# Redesigning a minibinder for an HxlR-type helix-turn-helix protein

The surface covered by this binder is rich in positive charge. It belongs to an HTH hxlR-type domain-containing protein, whose helices display lysines and arginines around an exposed phenylalanine and proline. Beside them, strands and a connecting loop offer a tyrosine and several nonpolar side chains.

Target sequence: MTSLSTCAAGRPHDVYDAQCPCRGILDLLADKWSALILGALEGGPMRFGELKRKLEGISPKVLTSCLRRLEDRDLVAREIFAEVPARVEYSLTALGADAAKPLQSLRDWVESNIQRFPDL

The starting design was a 92-residue helical minibinder that met this surface mainly through its glutamate-rich first and fourth helices.

Starting binder: SSLEEEGSEIYVELMREYAAEVPELKEFMDNNKSVFGNPTLEQVEDFRREFRRIIAEAKREASSEEELELLEEFEEVMEEVLDEMEREARAR

The two are predicted to dock like this:
């Protein structure tokens, strides 16, 4: 039975299907650093170094890789200001801003409920 | 993904974010691109020493607070990259 959209195998999109492209997007959004980057950018455009400082513990190589994956999926845009000195900033696209909303709910829940997890 | 592609990726990012606007830094980075592959400990140490000399001079010559802030950010990021390269080289 077919709905308005289908997976690669001609079935409806289903995140429980190992062959569904939804899995790739879910994997990207469920990545800790990707989710935190999207959250950080909700406050406005940020430079590479600002993101690195805000995401305490991320290495430059990991940050670069995460930004590239988000950029490849059109969740984050890189803007180059051709000034002197040149500036590069990262910002949410409209799609990225949409994706950031459910992720904000997840972060809010964790922060509000962390006391319920003993032995941390 | 390959280590060479990942090393090249961070090199490209550093050039794009920071080094292209300061000629001596750009030339230094261009001449030392190979360090971003699989450097020896000695190569990392030599690069770090020369980078520190060049960045210190660039900061003294900065013509605006914005330029100085950019250079300080570059220094911070590069030191972390070099620390990671050093750790990787020691593990071999």
């Amino acid at each position: 039975m077919t709905s308005l959209s289908t997976c690669a195998a001609g079935r409806p999109h289903d995140v429980y299907d190992a062959q569904c492209p939804c899995r790739g997007i879910l994997d990207l959004l469920a990545d800790k650093w990707s989710a935190l980057i999207l959250g950080a950018l909700e406050g406005g455009p940020m430079r590479f170094g600002e993101l690195k400082r805000k995401l305490e513990g991320i290495s430059p190589k990991v940050l670069t890789s995460c930004l590239r994956r988000l950029e490849d999926r059109d969740l984050v845009a890189r803007e180059i200001f051709a000034e002197v000195p040149a500036r590069v900033e990262y910002s949410l696209t409209a799609l990225g801003a949409d994706a950031a909303k459910p992720l904000q709910s997840l972060r809010d829940w964790v922060e509000s409920n962390i006391q319920r997890f003993p032995d941390l | 993904s390959s280590l060479e592609e990942e090393g090249s990726e961070i090199y490209v990012e550093l050039m794009r974010e920071y080094a292209a606007e300061v000629p001596e830094l750009k030339e230094f980075m261009d001449n030392n691109k190979s360090v971003f592959g699989n450097p020896t400990l000695e190569q990392v140490e030599d690069f770090r020493r020369e980078f520190r000399r060049i960045i210190a001079e660039a900061k003294r010559e900065a013509s605006s607070e914005e330029e100085l802030e950019l250079l300080e950010e570059f220094e911070e990021v590069m030191e972390e990259v070099l620390d990671e390269m050093e750790r990787e080289a020691r593990a071999r």

All structures and binding outcomes described here were computed, not measured. In each trial, a script made one or more swaps in the template, meaning the best design so far, and the variant was compared with that template.

## Trial 1: E21D, E66R and E67V

The combination of E21D, E66R and E67V was favored by the calculation. In a binder loop, Glu21 had rested against target Ala86, whereas the shorter Asp21 hydrogen-bonded to that residue's backbone and lay against target Pro85. On helix 4, position 66 had lacked a steady partner. As arginine, it formed a salt bridge with target Glu83 and hydrogen bonds to the backbone of target Val84 and Pro85. Binder Val67 also met Pro85 more fully than the glutamate had.

A closer grip on this target loop plausibly outweighed the loss of a salt bridge between binder Glu76 and target Lys52, though no single swap can be credited. All three entered the template.

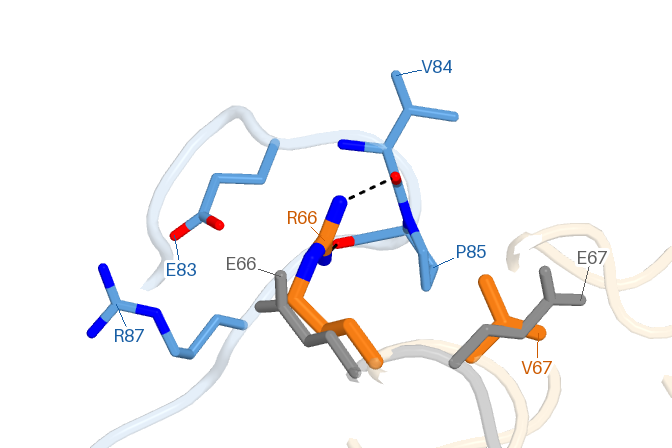
E66R and E67V beside target Glu83, Val84, Pro85 and Arg87, with old side chains in gray, new ones in orange and target residues in blue. Throughout, dashed lines are the polar contacts of just the one model drawn; the text goes by what most predictions agree on, which may be fewer bonds.

## Trial 2: E5Q, D21E and M85P

With E5Q, D21E and M85P, predicted binding was far weaker, and the variant could not be placed reliably on the target. Binder Glu5 had made no steady contact, Asp21 had held the target loop, and Met85 had only grazed target Lys61. Proline lacks the backbone NH that a helix uses for hydrogen bonding, so it may have disturbed the end of helix 4. Lengthening residue 21 may also have hurt. The template stayed as it was.

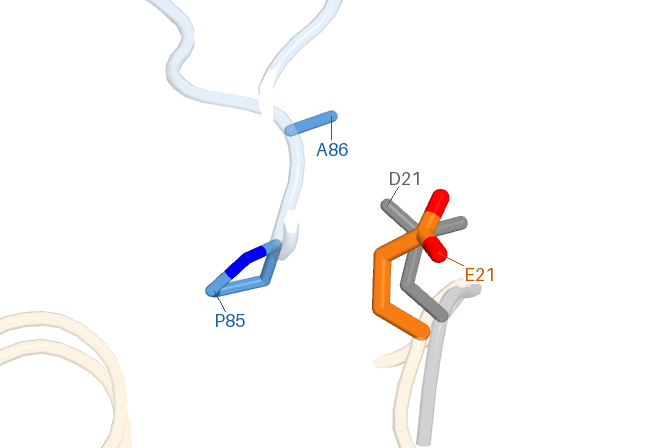
D21E beside target Pro85 and Ala86.

## Trial 3: E80D, V81S and E84M

The variant carrying E80D, V81S and E84M underperformed badly in silico and was dropped. On the template's helix 4, Glu80 had paired with target Lys52 and, along with Val81, covered target Pro60, while Glu84 lay against target Lys61. No dependable complex emerged to show new contacts. A shorter acid, a polar replacement for valine and a lost charge near lysine could each have contributed.

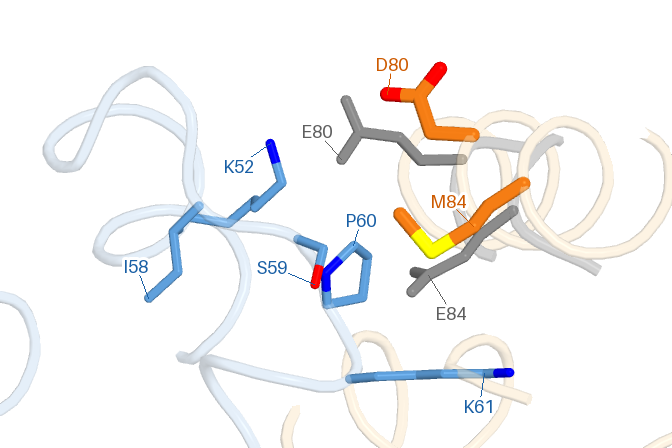
E80D and E84M laid onto the template's pose, near target Lys52, Pro60 and Lys61.

## Trial 4: R16Q, E17I and E84Q

Together, R16Q, E17I and E84Q were computed to be highly unfavorable, so the template was kept. Binder Glu17 had nestled against target Phe48, Val88 and Tyr90, hydrogen-bonding to the tyrosine, which an isoleucine side chain cannot do. Binder Arg16 and Glu84 had touched target Arg78 and Lys61, respectively. The variant's placement was uncertain, and the loss cannot be assigned to one swap.

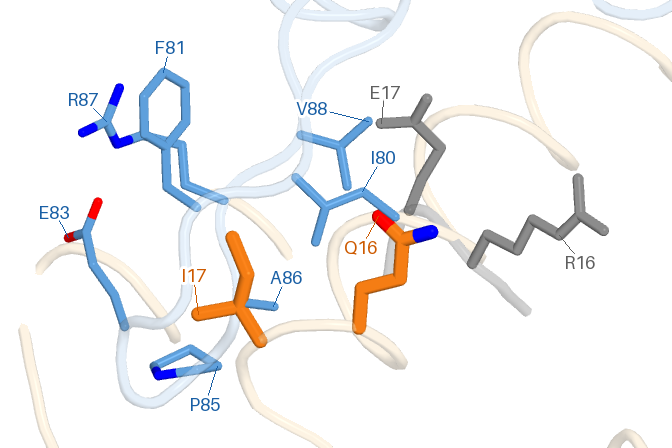
E17I and R16Q superimposed on the template's pose, with target residues including Ile80, Ala86 and Val88.

## Trial 5: A19V, K33R and V67E

Predicted affinity was higher after A19V, K33R and V67E, and this variant became the template. Binder positions 19, on helix 1, and 33, on helix 2, had no steady target contact before or after. Position 67 returned to its original glutamate and still leaned on target Pro85, so that contact did not require valine. The contacts do not explain this gain.

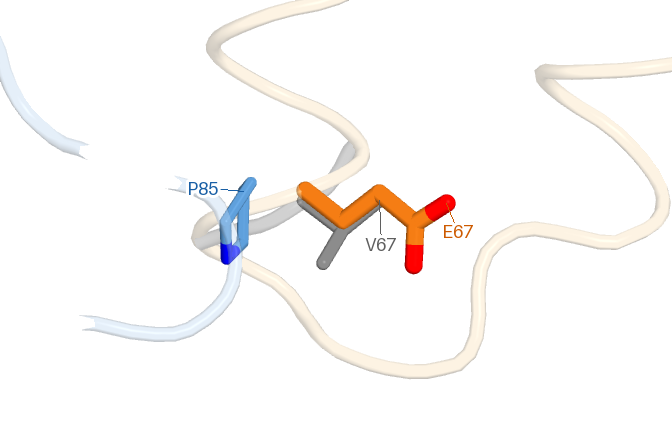
V67E next to target Pro85.

## Trial 6: E9A

E9A left predicted binding about the same, and the swap was not kept. In the template, Glu9 on helix 1 had only brushed target Thr64, Ser65 and Arg68, and the new alanine sat against Arg68. An acid near an arginine can look valuable, but this loosely engaged one seems to have offered little more than a methyl group did.

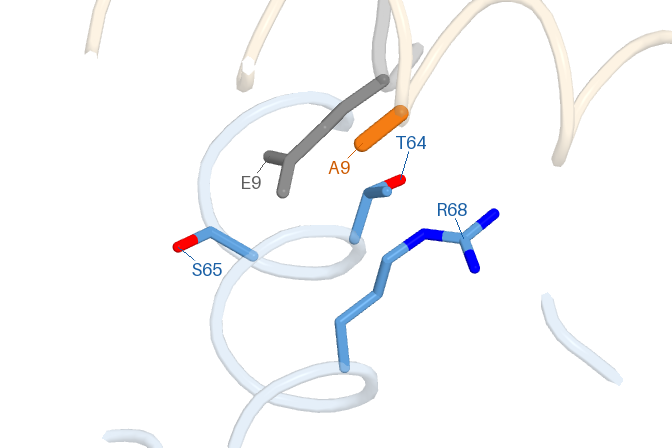
E9A with target Thr64, Ser65 and Arg68.

## Trial 7: E13R

The calculation disfavored E13R. Binder Glu13, on helix 1, had lain against target Phe48 and Thr64 and hydrogen-bonded to target Tyr90. Arginine kept those contacts, adding a hydrogen bond to the Thr64 backbone and a salt bridge with target Glu71. Binder Tyr18 also gained a hydrogen bond to the backbone of target Gly49.

The contacts alone therefore do not account for the result. One possibility is that confining a long, charged side chain and stripping away its water cost more than the new bonds returned. The template was unchanged.

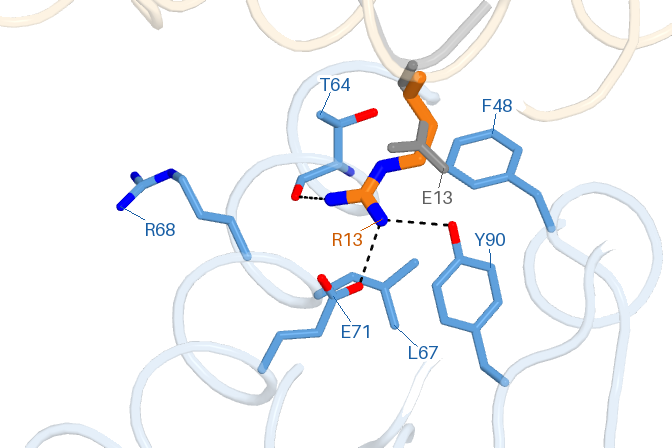
E13R among target Phe48, Thr64, Glu71 and Tyr90.

## Trial 8: E73D

Predicted binding was much weaker with E73D, which was discarded. From helix 4, binder Glu73 had formed salt bridges with target Arg47 and Arg53 while sitting against target Gly49 and hydrogen-bonding to its backbone. Aspartate retained only the bridge to Arg53. It has the same charge but is one methylene shorter, which suggests that reach mattered greatly here.

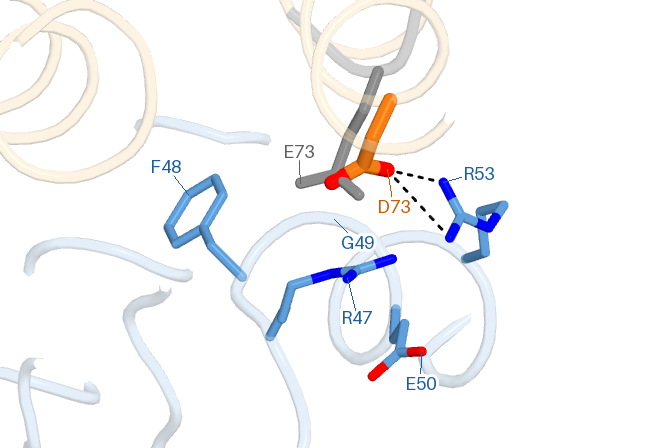
E73D facing target Arg47, Gly49 and Arg53.

## Trial 9: G7N

G7N outperformed the template in silico and was carried forward. Gly7, on binder helix 1, had made no steady contact, whereas asparagine hydrogen-bonded to target Lys61. Elsewhere, binder Glu80 settled against target Lys52, and binder Arg66 lost its packing against target Glu83. An amide oxygen is a good acceptor for a lysine's amino group, so the new bond is a plausible source of the gain.

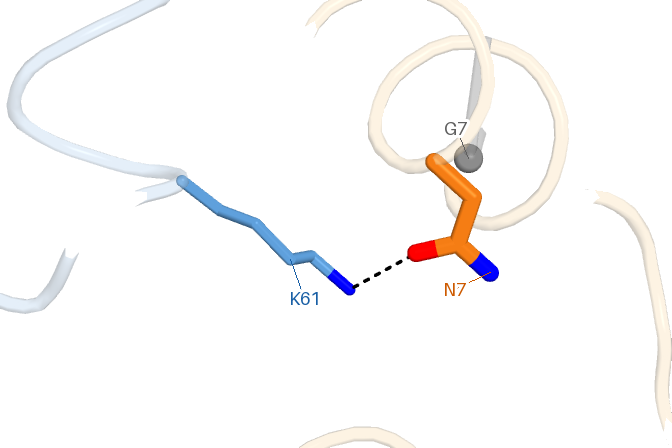
G7N beside target Lys61.

## Trial 10: A20Q

With A20Q, predicted affinity was essentially unchanged, and the template stood. Ala20, in a binder loop, had no lasting target contact, and glutamine merely skimmed target Ala86. Binder Glu9 also came to rest against target Arg68. The glutamine probably remained mostly in water, where it could add little.

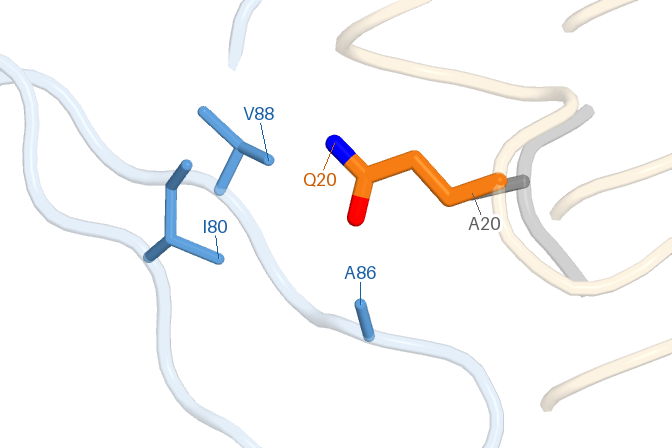
A20Q near target Ile80, Ala86 and Val88.

## Trial 11: E13A

E13A was computed to be favorable and joined the template. Alanine gave up the glutamate's contact with target Phe48 and its hydrogen bond to target Tyr90, keeping only a light touch on target Thor64. Its neighbors became more involved: binder Arg16 now hydrogen-bonded to Tyr90, and binder Glu9 lay against target Thor64 and Arg68.

Alanine thus did better at this position than a long side chain of either charge. It may have spared the cost of partly burying a charge while leaving room for nearby residues to fit.

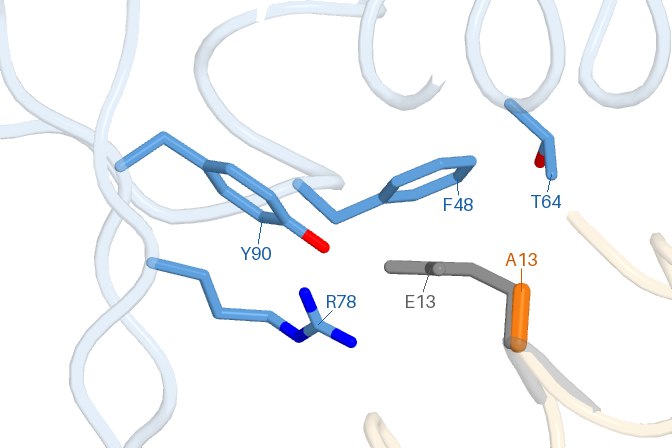
E13A with target Phe48, Thr64, Arg78 and Tyr90.

## Trial 12: I10K, E73Q and E80Q

The set of I10K, E73Q and E80Q was strongly disfavored by the calculation and was not adopted. Binder Ile10 had covered target Pro60 and Lys61, so lysine there would bring like charges together. The glutamines neutralized the acids that had paired with target Arg47, Arg53 and Lys52. Every swap made the binder less negative against a positive surface, a likely reason for the loss, although no trustworthy structure was available to check it.

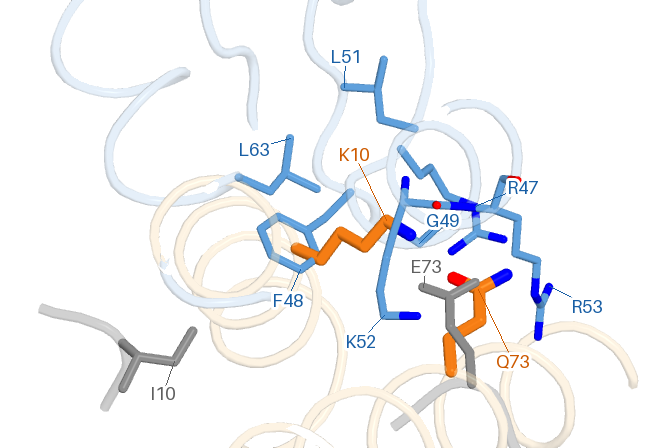
E73Q and I10K laid onto the template's pose, with target Arg47, Phe48, Lys52 and Arg53.

## Trial 13: E73K

E73K alone gave far lower predicted affinity, and the template kept its glutamate. The swap put a positive charge where the binder had bridged target Arg47 and Arg53, and a lysine side chain cannot accept a hydrogen bond from the target's Gly49 backbone. The variant had no well-defined binding mode, but charge repulsion is a reasonable inference.

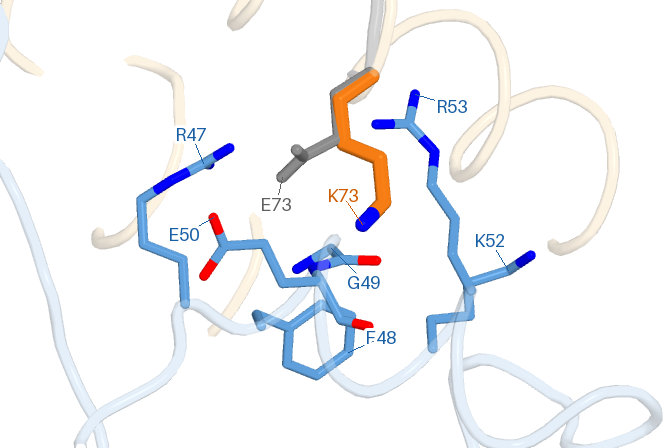
E73K superimposed on the template's pose, near target Arg47, Gly49, Lys52 and Arg53.

## Trial 14: E17L, E73K and E88I

Combining E17L, E73K and E88I made predicted binding far weaker, so none was retained. Leucine could not reproduce binder Glu17's hydrogen bond to target Tyr90, nor could isoleucine replace binder Glu88's salt bridge with target Lys61. The modelled complex was unreliable. Because E73K had caused a large loss by itself, this trial says little about the other two swaps.

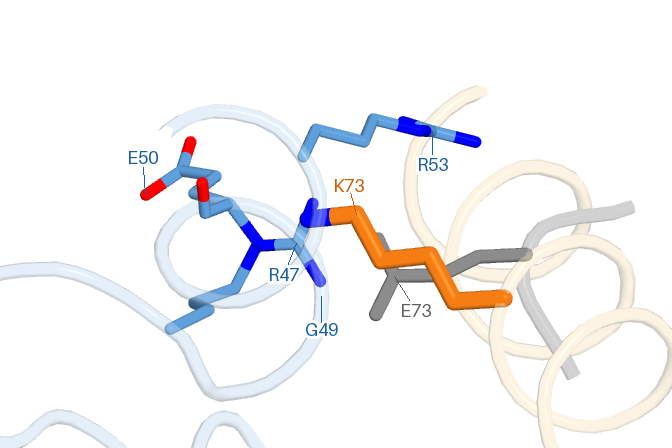
E73K from this variant laid onto the template's pose, beside target Arg47, Gly49, Glu50 and Arg53.

## Trial 15: R16A

R16A underperformed the template by a wide margin in silico and was set aside. Binder Arg16 had lain against target Arg78, despite their like charges, and hydrogen-bonded to target Tyr90. Alanine made only glancing contact with target Arg78 and Val88. Arginines can stack through their flat guanidinium groups, and here the packing and hydrogen bond apparently outweighed any repulsion.

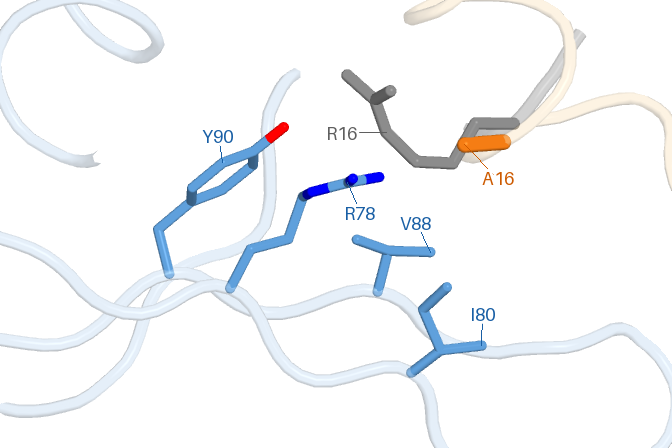
R16A with target Arg78, Ile80, Val88 and Tyr90.

## Trial 16: E73A

E73A was computed to be very unfavorable, leaving the template in place. A methyl group cannot supply the glutamate's salt bridges to target Arg47 and Arg53 or its hydrogen bond to target Gly49, and no convincing bound arrangement emerged. Since alanine adds no repelling charge, losing those interactions appears to have been enough.

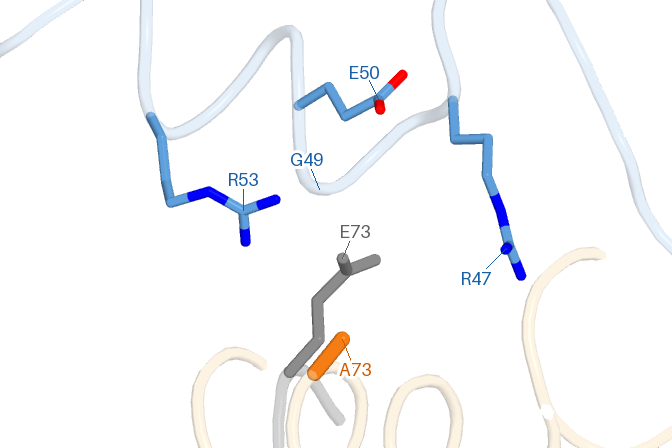
E73A near target Arg47, Gly49, Glu50 and Arg53.

## The final design

The best design was the template established in trial 11. It carried G7N, E13A, A19V, E21D, K33R and E66R. Its predicted binding was far stronger than that of the starting design, and its interface was modelled with confidence.

Final binder: SSLEEENSEIYVALMREYVADVPELKEFMDNNRSVFGNPTLEQVEDFRREFRRIIAEAKREASSERELELLEEFEEVMEEVLDEMEREARAR

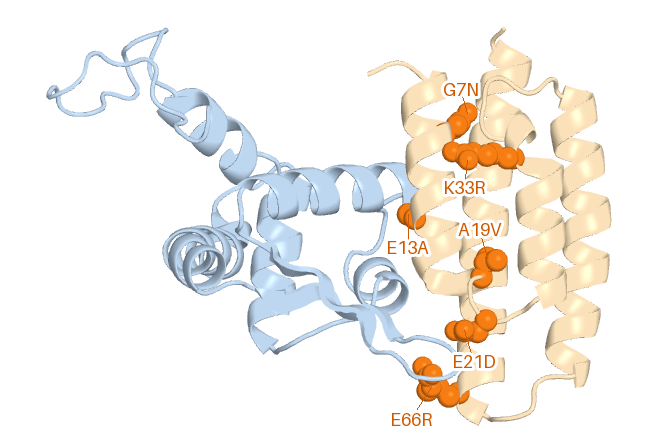
The whole final complex, with the target in pale blue, the binder in pale orange and side chains that differ from the start as orange spheres.

## What this target wants from a binder

The predictions most clearly favor glutamate at binder position 73, where it reaches target Arg47, Arg53 and the Gly49 backbone. On helix 1, they favor arginine over alanine at 16, a small residue at 13 and a hydrogen-bonding asparagine at 7. Binder positions 9 and 20 tolerated the swaps tried.

Other preferences are less certain because they rest on modelled contacts and grouped swaps. Binder Glu17 meets target Tyr90, binder Glu80, Glu84 and Glu88 face target lysines, and the binder's nonpolar Ile10, Val77 and Val81 cover target Pro60. Binder Asp21 and Arg66 hydrogen-bond to the backbone of the target loop, while binder Glu67 and Leu70 rest against its Pro85.

The predictions argue against shortening, removing or reversing the acid at 73, placing arginine at 13, or trimming Arg16 just to separate like charges. More tentatively, they disfavor stripping several acids from the binding face or putting proline into helix 4.